Design of a minibinder against an ANTAR domain-containing protein

The target is an ANTAR domain-containing protein from Streptomyces sp. SID14478.

Target sequence: MAALHAKAEELEKENLQLKSALVSHAVIDQALGVIIAAGHLSPAEAWDALREISMHTNIKVRLVAQSLVDWGSSGWLCAEIYTELERQLCGRRAFATGEAEGPP

Starting binder: QSAKEMLKQTEKIFKVKENKKLSALSLRMMLENLKAGAKQVVKERNSEAAKKLIKKIDKQLRKLRDEKFDDKLRKELRKEYKKLLKELKKIVNN

Computed backbone of the complex, before any changes:
């Protein structure tokens, strides 16, 4: 009885950890899709943008990702993440396409 | 997040951009963020003024989508954004 209860608790803990990891991956993948669509970026560029936003804001990648998913739904993004997302999208578009922000 | 907090952050975004040349992407992001703030006011108070403001913001978004983006449109949209932001501030602060 005691050994069976201990095993059950271990499996429940493992199950919870696996579910948490799956949710984190899904949110990040959704955010990549938002960035790809918003910036017309490649998946690799979207990954780099997400990482750079997280590094520059000092906000965990999963939390940045959740904010970007919410932005895709609502159009709202807090100023700190907004500023870094815009920097990433404008910089990468100009580099990748040659499109300038201001024409001569 | 309340409409007041959203307005504070929106004003912070515009302050940083006050003397910068705005891209079409930047203007679109600014207008969408402003629209989200106006929608939050509607959610909080069912404000008819905020509903009218949303229609004005959508008009500018359609211009940005449909017209050639050049210096004339850039200046027009920046000027209009400033007016729309002041209007939202008035609604939020009564």

All structures and binding changes here are computational predictions, with no measurement to confirm them.

1. The starting binder is the first template. Q9W replaces Gln9 in its first helix, which packs against target Trp76 and Cys78 and hydrogen-bonds to the backbone of Ala79. Predicted binding is much weaker, and the mutant has no reliable placement on the target. The indole probably cannot reproduce the amide's hydrogen bond in the space available.

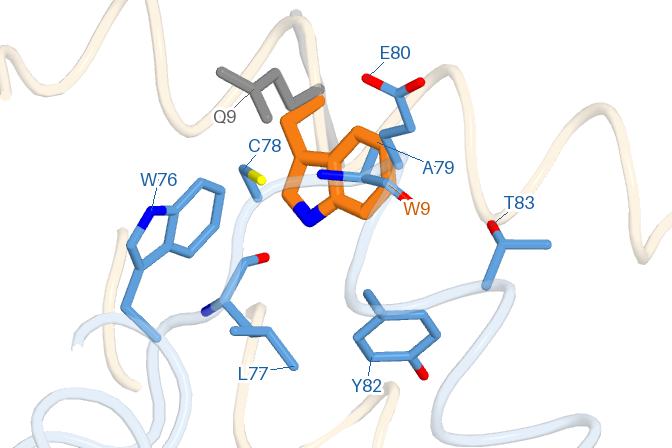
Q9W overlaid on the template pose near target Trp76, Cys78 and Ala79, with the old side chain gray, the new one orange and target residues blue. Each close-up shows one of several predicted models, with close polar atoms joined by dashes; the discussion ignores those that don't recur across predictions.

2. K21P changes a binder loop residue that makes no lasting target contact. The mutant comes out behind in the prediction. Pro21 makes none either, and although binder Gln9 gains packing on target Ala79, binder Arg28 loses its hydrogen bond to the backbone of target Ala38. Proline may constrain the loop leading into the second helix.

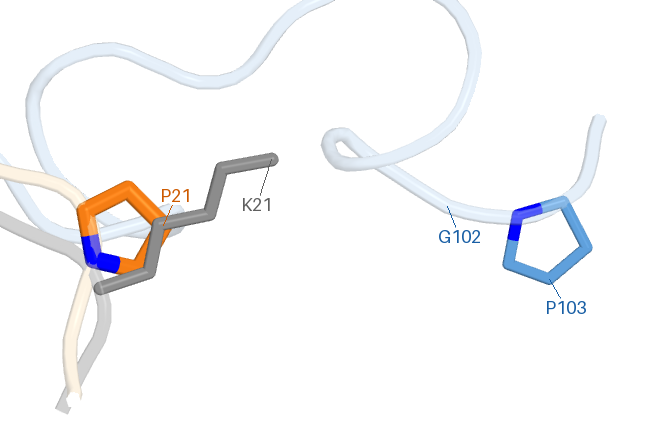
K21P, with target Gly102 and Pro103.

3. R74I replaces an arginine in the binder's fourth helix that has no stable contact with the target. The predicted effect is strongly negative, and no dependable pose emerges. The contacts do not explain this, though an effect on the binder's own fold is possible.

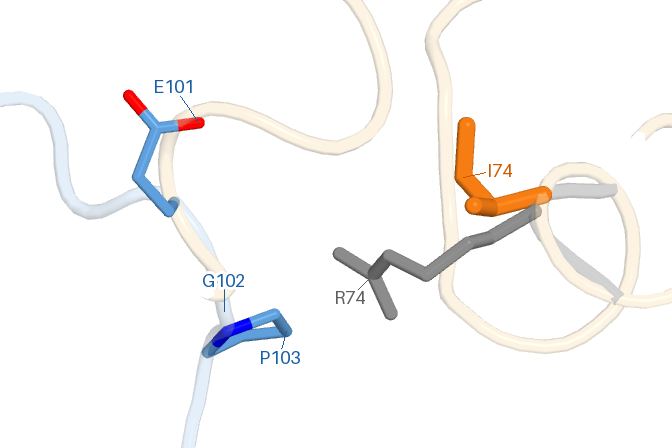
R74I overlaid on the template pose, with target Glu101, Gly102 and Pro103.

4. Q9Y puts tyrosine in place of the binder glutamine lying against target Trp76, Cys78 and Ala79. This is predicted to weaken binding greatly, leaving the pose uncertain. Together with Q9W, it suggests that the site suits a slender, flexible amide better than an aromatic ring.

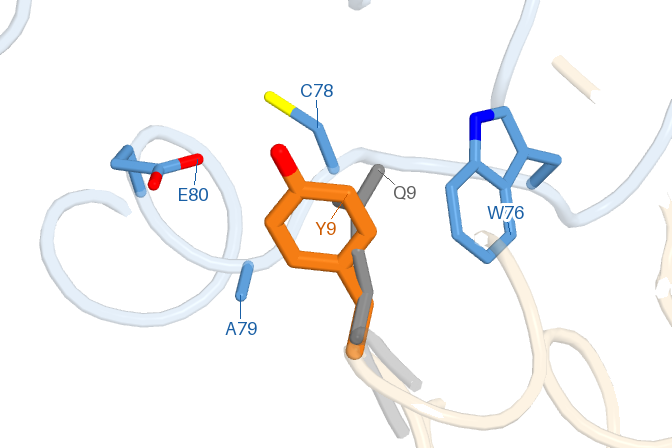
Q9Y, with target Trp76, Cys78, Ala79 and Glu80.

5. S23E alters a binder loop serine that only grazes target Cys90. The mutant falls far behind in the prediction and finds no convincing pose. So light a contact offers little explanation. Serines just before a helix often cap it, and glutamate may do that job less well.

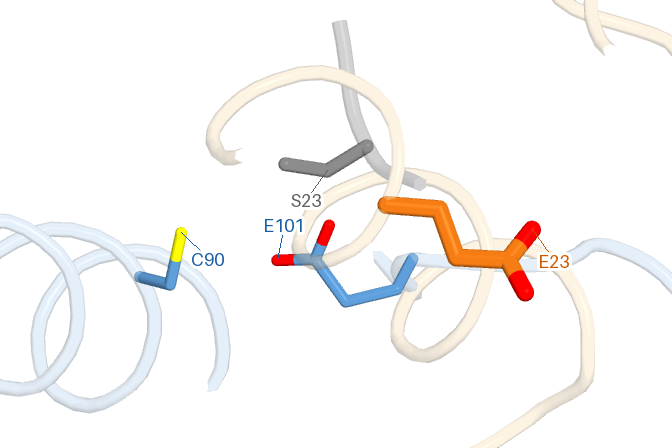
S23E overlaid on the template pose, with target Cys90 and Glu101.

6. L25A shortens a leucine in the binder's second helix that rests on target Leu89 and Cys90. Predicted binding drops sharply, and the complex cannot be modelled with confidence. A methyl group is probably too short to cover this hydrophobic patch.

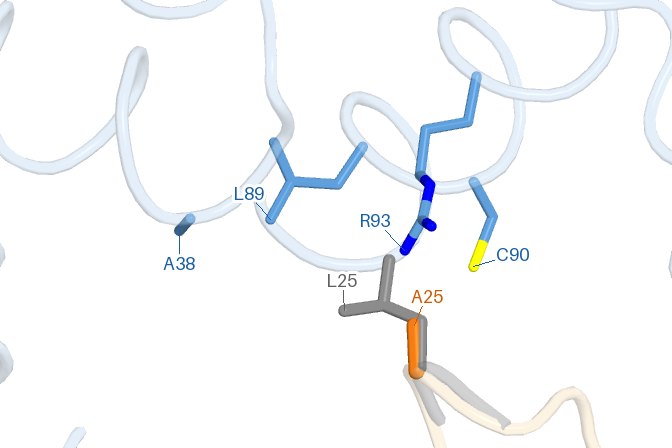
L25A overlaid on the template pose, with target Ala38, Leu89, Cys90 and Arg93.

7. K17Y replaces Lys17 of the binder's first helix, which forms a salt bridge with target Glu86. The replacement is predicted to strengthen binding. Tyr17 packs against target Tyr82, Thr83 and Glu86, and hydrogen-bonds to Glu86 and the Thr83 backbone. Binder Lys12, Val16 and Ser26 gain packing on target Ala79, Thr83 and Glu86, respectively, while binder Gln9 leaves target Cys78 and binder Arg28 loses its bond to target Ala38. Tyrosine likely helps by adding a broad packing surface while keeping a polar link to the carboxylate. This mutant becomes the template.

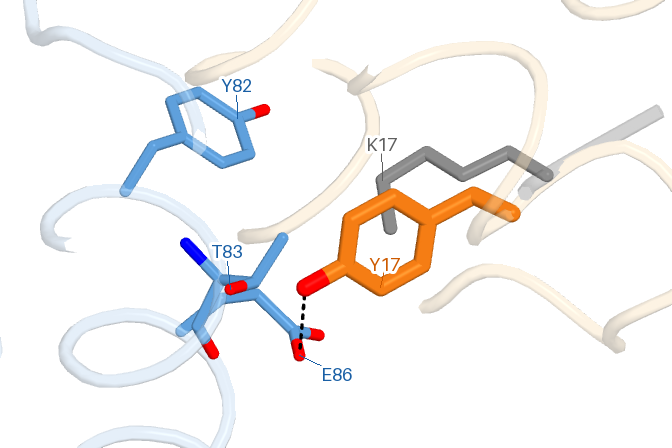
K17Y, with target Tyr82, Thr83 and Glu86.

8. I13H changes an isoleucine in the binder's first helix that sits against target Ala79 and Tyr82. The prediction puts it well behind the K17Y template, with no trustworthy pose. A polar imidazole is probably a poor match for the methyl group and aromatic ring it would face.

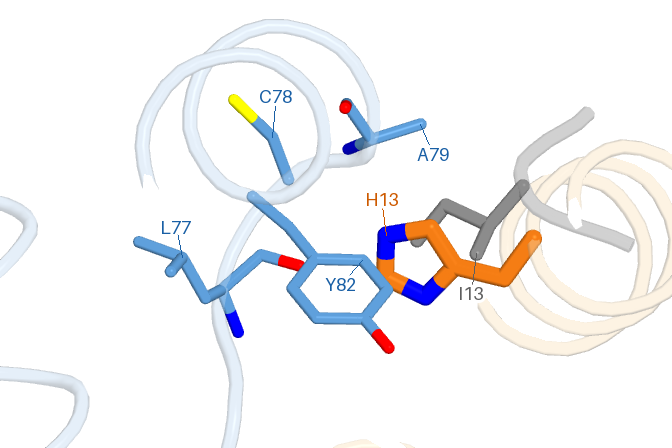
I13H, with target Leu77, Cys78, Ala79 and Tyr82.

9. N33I replaces Asn33 in the binder's second helix, which packs on target Trp76 and Tyr82 and hydrogen-bonds to the Leu77 backbone. Predicted binding is far weaker, and the binder's position becomes uncertain. Despite the aromatic surroundings, this site seems to need a polar group, since isoleucine cannot satisfy the target backbone.

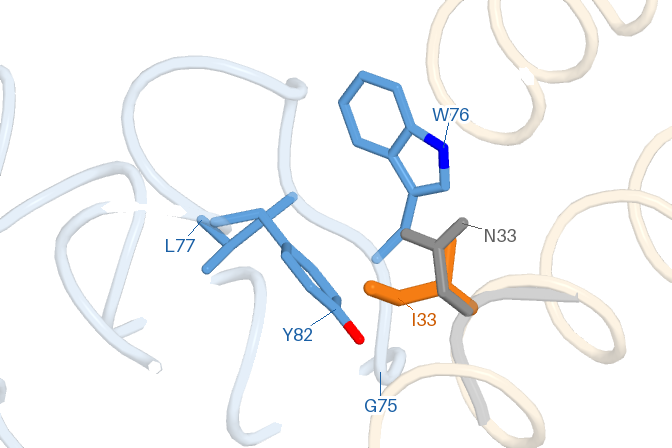
N33I overlaid on the template pose, with target Gly75, Trp76, Leu77 and Tyr82.

10. I13W swaps the binder isoleucine facing target Ala79 and Tyr82 for tryptophan. The predicted effect is large and negative, again without a reliable pose. Hydrophobicity alone appears insufficient here. Histidine and tryptophan both bring flat, rigid rings to a space that seems to fit a compact aliphatic side chain.

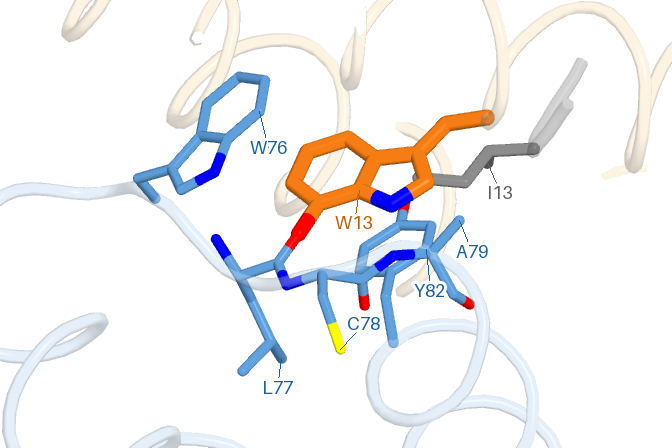
I13W, with target Trp76, Leu77, Cys78, Ala79 and Tyr82.

11. E32R reverses the charge of a glutamate in the binder's second helix that just brushes target Gly75. The mutant comes out ahead in the prediction. The binder shifts on the target, and Arg32 packs on Gly75 while hydrogen-bonding to the backbones of target Trp71 and Gly72. These lie at the end of a helix, where exposed carbonyls would plausibly welcome a long, positively charged donor more than a carboxylate. The template now carries K17Y and E32R.

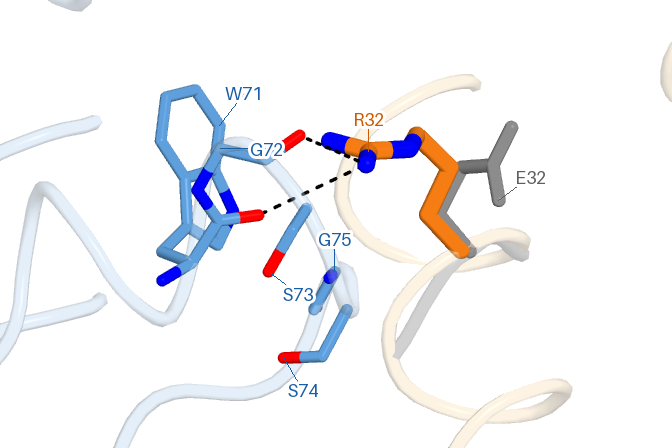
E32R, with target Trp71, Gly72, Ser73, Ser74 and Gly75.

12. S26A removes the hydroxyl from Ser26 in the binder's second helix, which packs against and hydrogen-bonds to target Glu86. This is predicted to weaken binding substantially. Ala26 still touches Glu86 and makes a backbone hydrogen bond to target Tyr82, but the bond to Glu86 is gone. The pose shifts, and binder Tyr17 loses its packing on target Thr83. Contacts gained around target Trp76 and Cys78 do not compensate, suggesting that the hydroxyl is an important anchor.

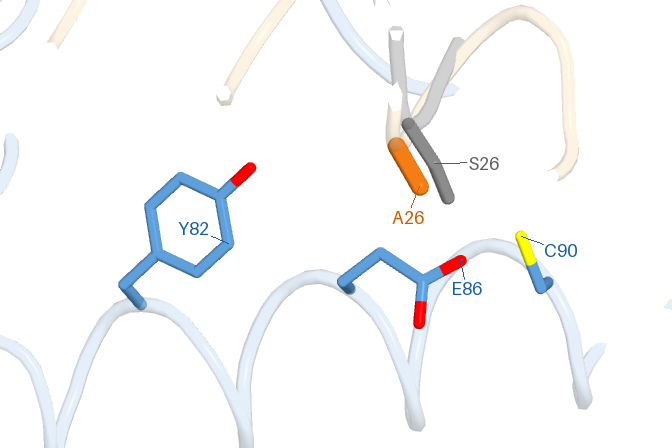
S26A, with target Tyr82, Glu86 and Cys90.

13. R32V replaces the binder arginine that lies on target Gly75 and bonds to the backbones of Trp71 and Gly72. Predicted binding is considerably weaker. Val32 keeps the Gly75 packing but makes neither hydrogen bond. As glutamate also lacked those bonds, arginine's advantage probably comes from reaching the backbone with its donor groups.

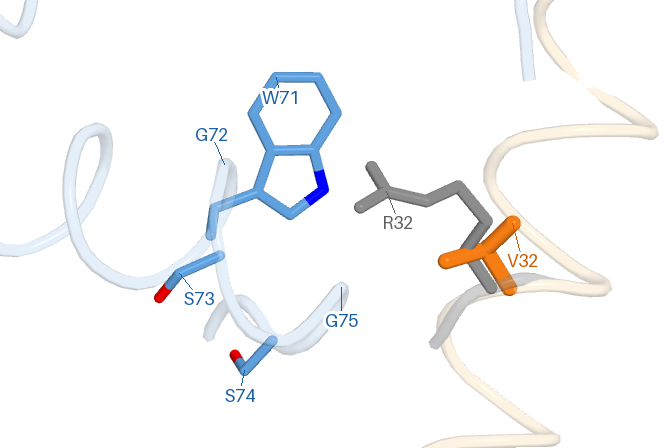
R32V, with target Trp71, Gly72, Ser73, Ser74 and Gly75.

14. Y17H changes the binder tyrosine that spans target Tyr82, Thr83 and Glu86 and hydrogen-bonds to the last. The predicted effect is negative. His17 retains both the bond and the packing with Glu86, but no longer reaches Tyr82 or Thr83. Binder Lys12, Val16 and Ser26 also lose packing, despite gains elsewhere around target Trp76 and Cys78. Lysine, histidine and tyrosine all engage Glu86, so tyrosine's wider coverage is the likely difference.

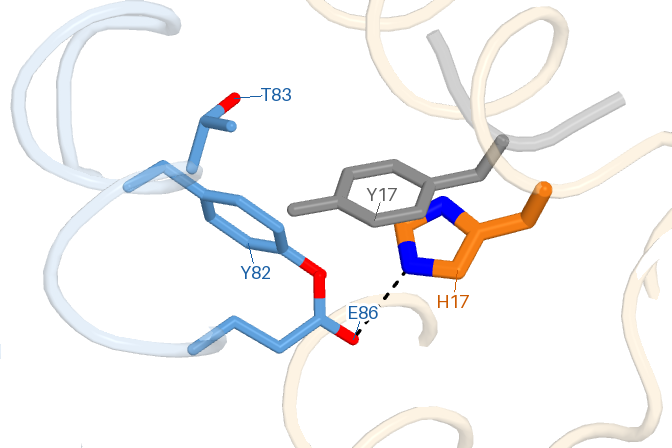
Y17H, with target Tyr82, Thr83 and Glu86.

15. R78M replaces an arginine in the binder's fourth helix that makes no lasting target contact. Predicted binding is stronger. Met78 also stays clear of the target, and the only contact gained is between binder Gln9 and target Cys78. Any benefit is presumably indirect, and the contacts do not reveal its cause. R78M joins K17Y and E32R in the template.

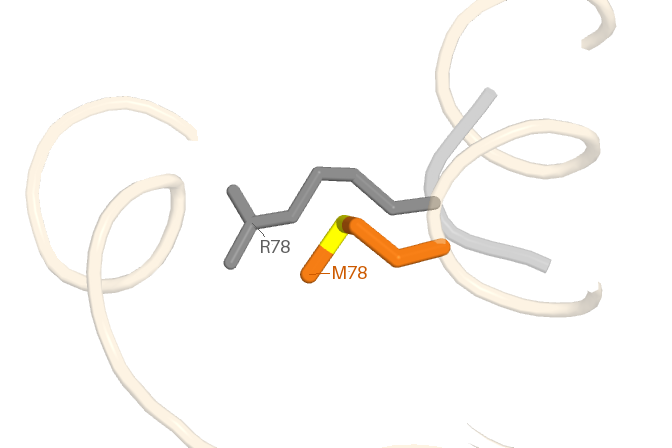
R78M, with no target residue near enough to be drawn.

16. S26F places phenylalanine where binder Ser26 touches and hydrogen-bonds to target Glu86. The mutant ends up far behind in the prediction. Phe26 packs against target Tyr82, Leu85, Glu86 and Leu89 and makes a backbone hydrogen bond to Tyr82, but has no bond to Glu86. Binder Leu25 moves off target Leu89 and Cys90 toward Ala38, and binder Val16 leaves target Thr83. Alanine and phenylalanine both lack the hydroxyl, which points to that loss as a shared cause, and the ring may also crowd out Leu25.

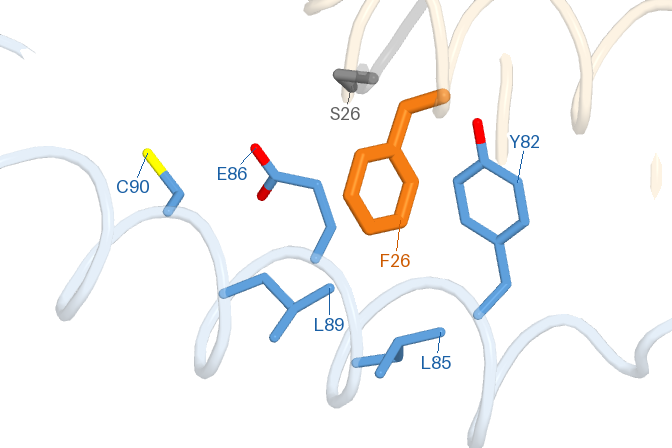
S26F, with target Tyr82, Leu85, Glu86, Leu89 and Cys90.

The best design combines K17Y, E32R and R78M. It has a confidently modelled interface and is predicted to bind much more strongly than the starting binder.

Final binder: QSAKEMLKQTEKIFKVYENKKLSALSLRMMLRNLKAGAKQVVKERNSEAAKKLIKKIDKQLRKLRDEKFDDKLRKELMKEYKKLLKELKKIVNN

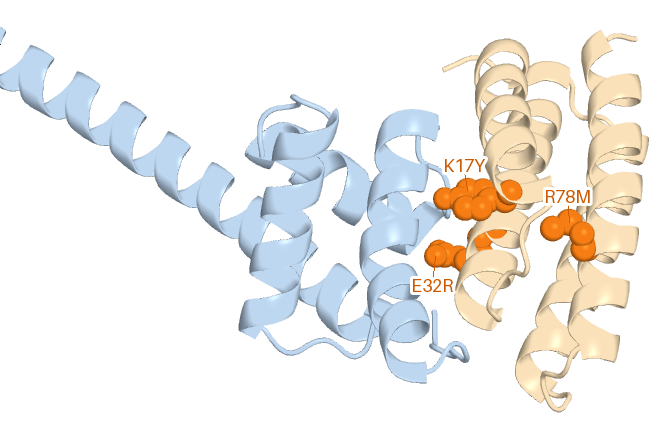
The final complex, with the target pale blue, the binder pale orange and the side chains changed by K17Y, E32R and R78M as orange spheres.

The predictions favor a binder whose first two helices cover the target from Trp71 to Cys90, combining fitted hydrophobic packing with specific hydrogen bonds. Target Glu86 is best served by binder Tyr17, which also covers target Tyr82 and Thr83, and by the small hydroxyl of binder Ser26. The target backbone calls for polar partners: binder Gln9 for Ala79, Asn33 for Leu77, and the long donor Arg32 for Trp71 and Gly72.

Aliphatic side chains are favored at binder Ile13, against target Ala79 and Tyr82, and at binder Leu25, against target Leu89 and Cys90. Binder Met29 packs among target Trp71, Tyr82, Leu85 and Glu86, and binder Met6 and Ala36 flank target Trp76, though none of these three was varied.

The predictions argue against aromatic rings at binder positions 9, 13 and 26, shortening Leu25, and nonpolar replacements at 26, 32 and 33. Positions with little or no target contact also need care: Pro21, Glu23 and Ile74 in the binder are all disfavored, while Met78 is favored for reasons the interface does not show.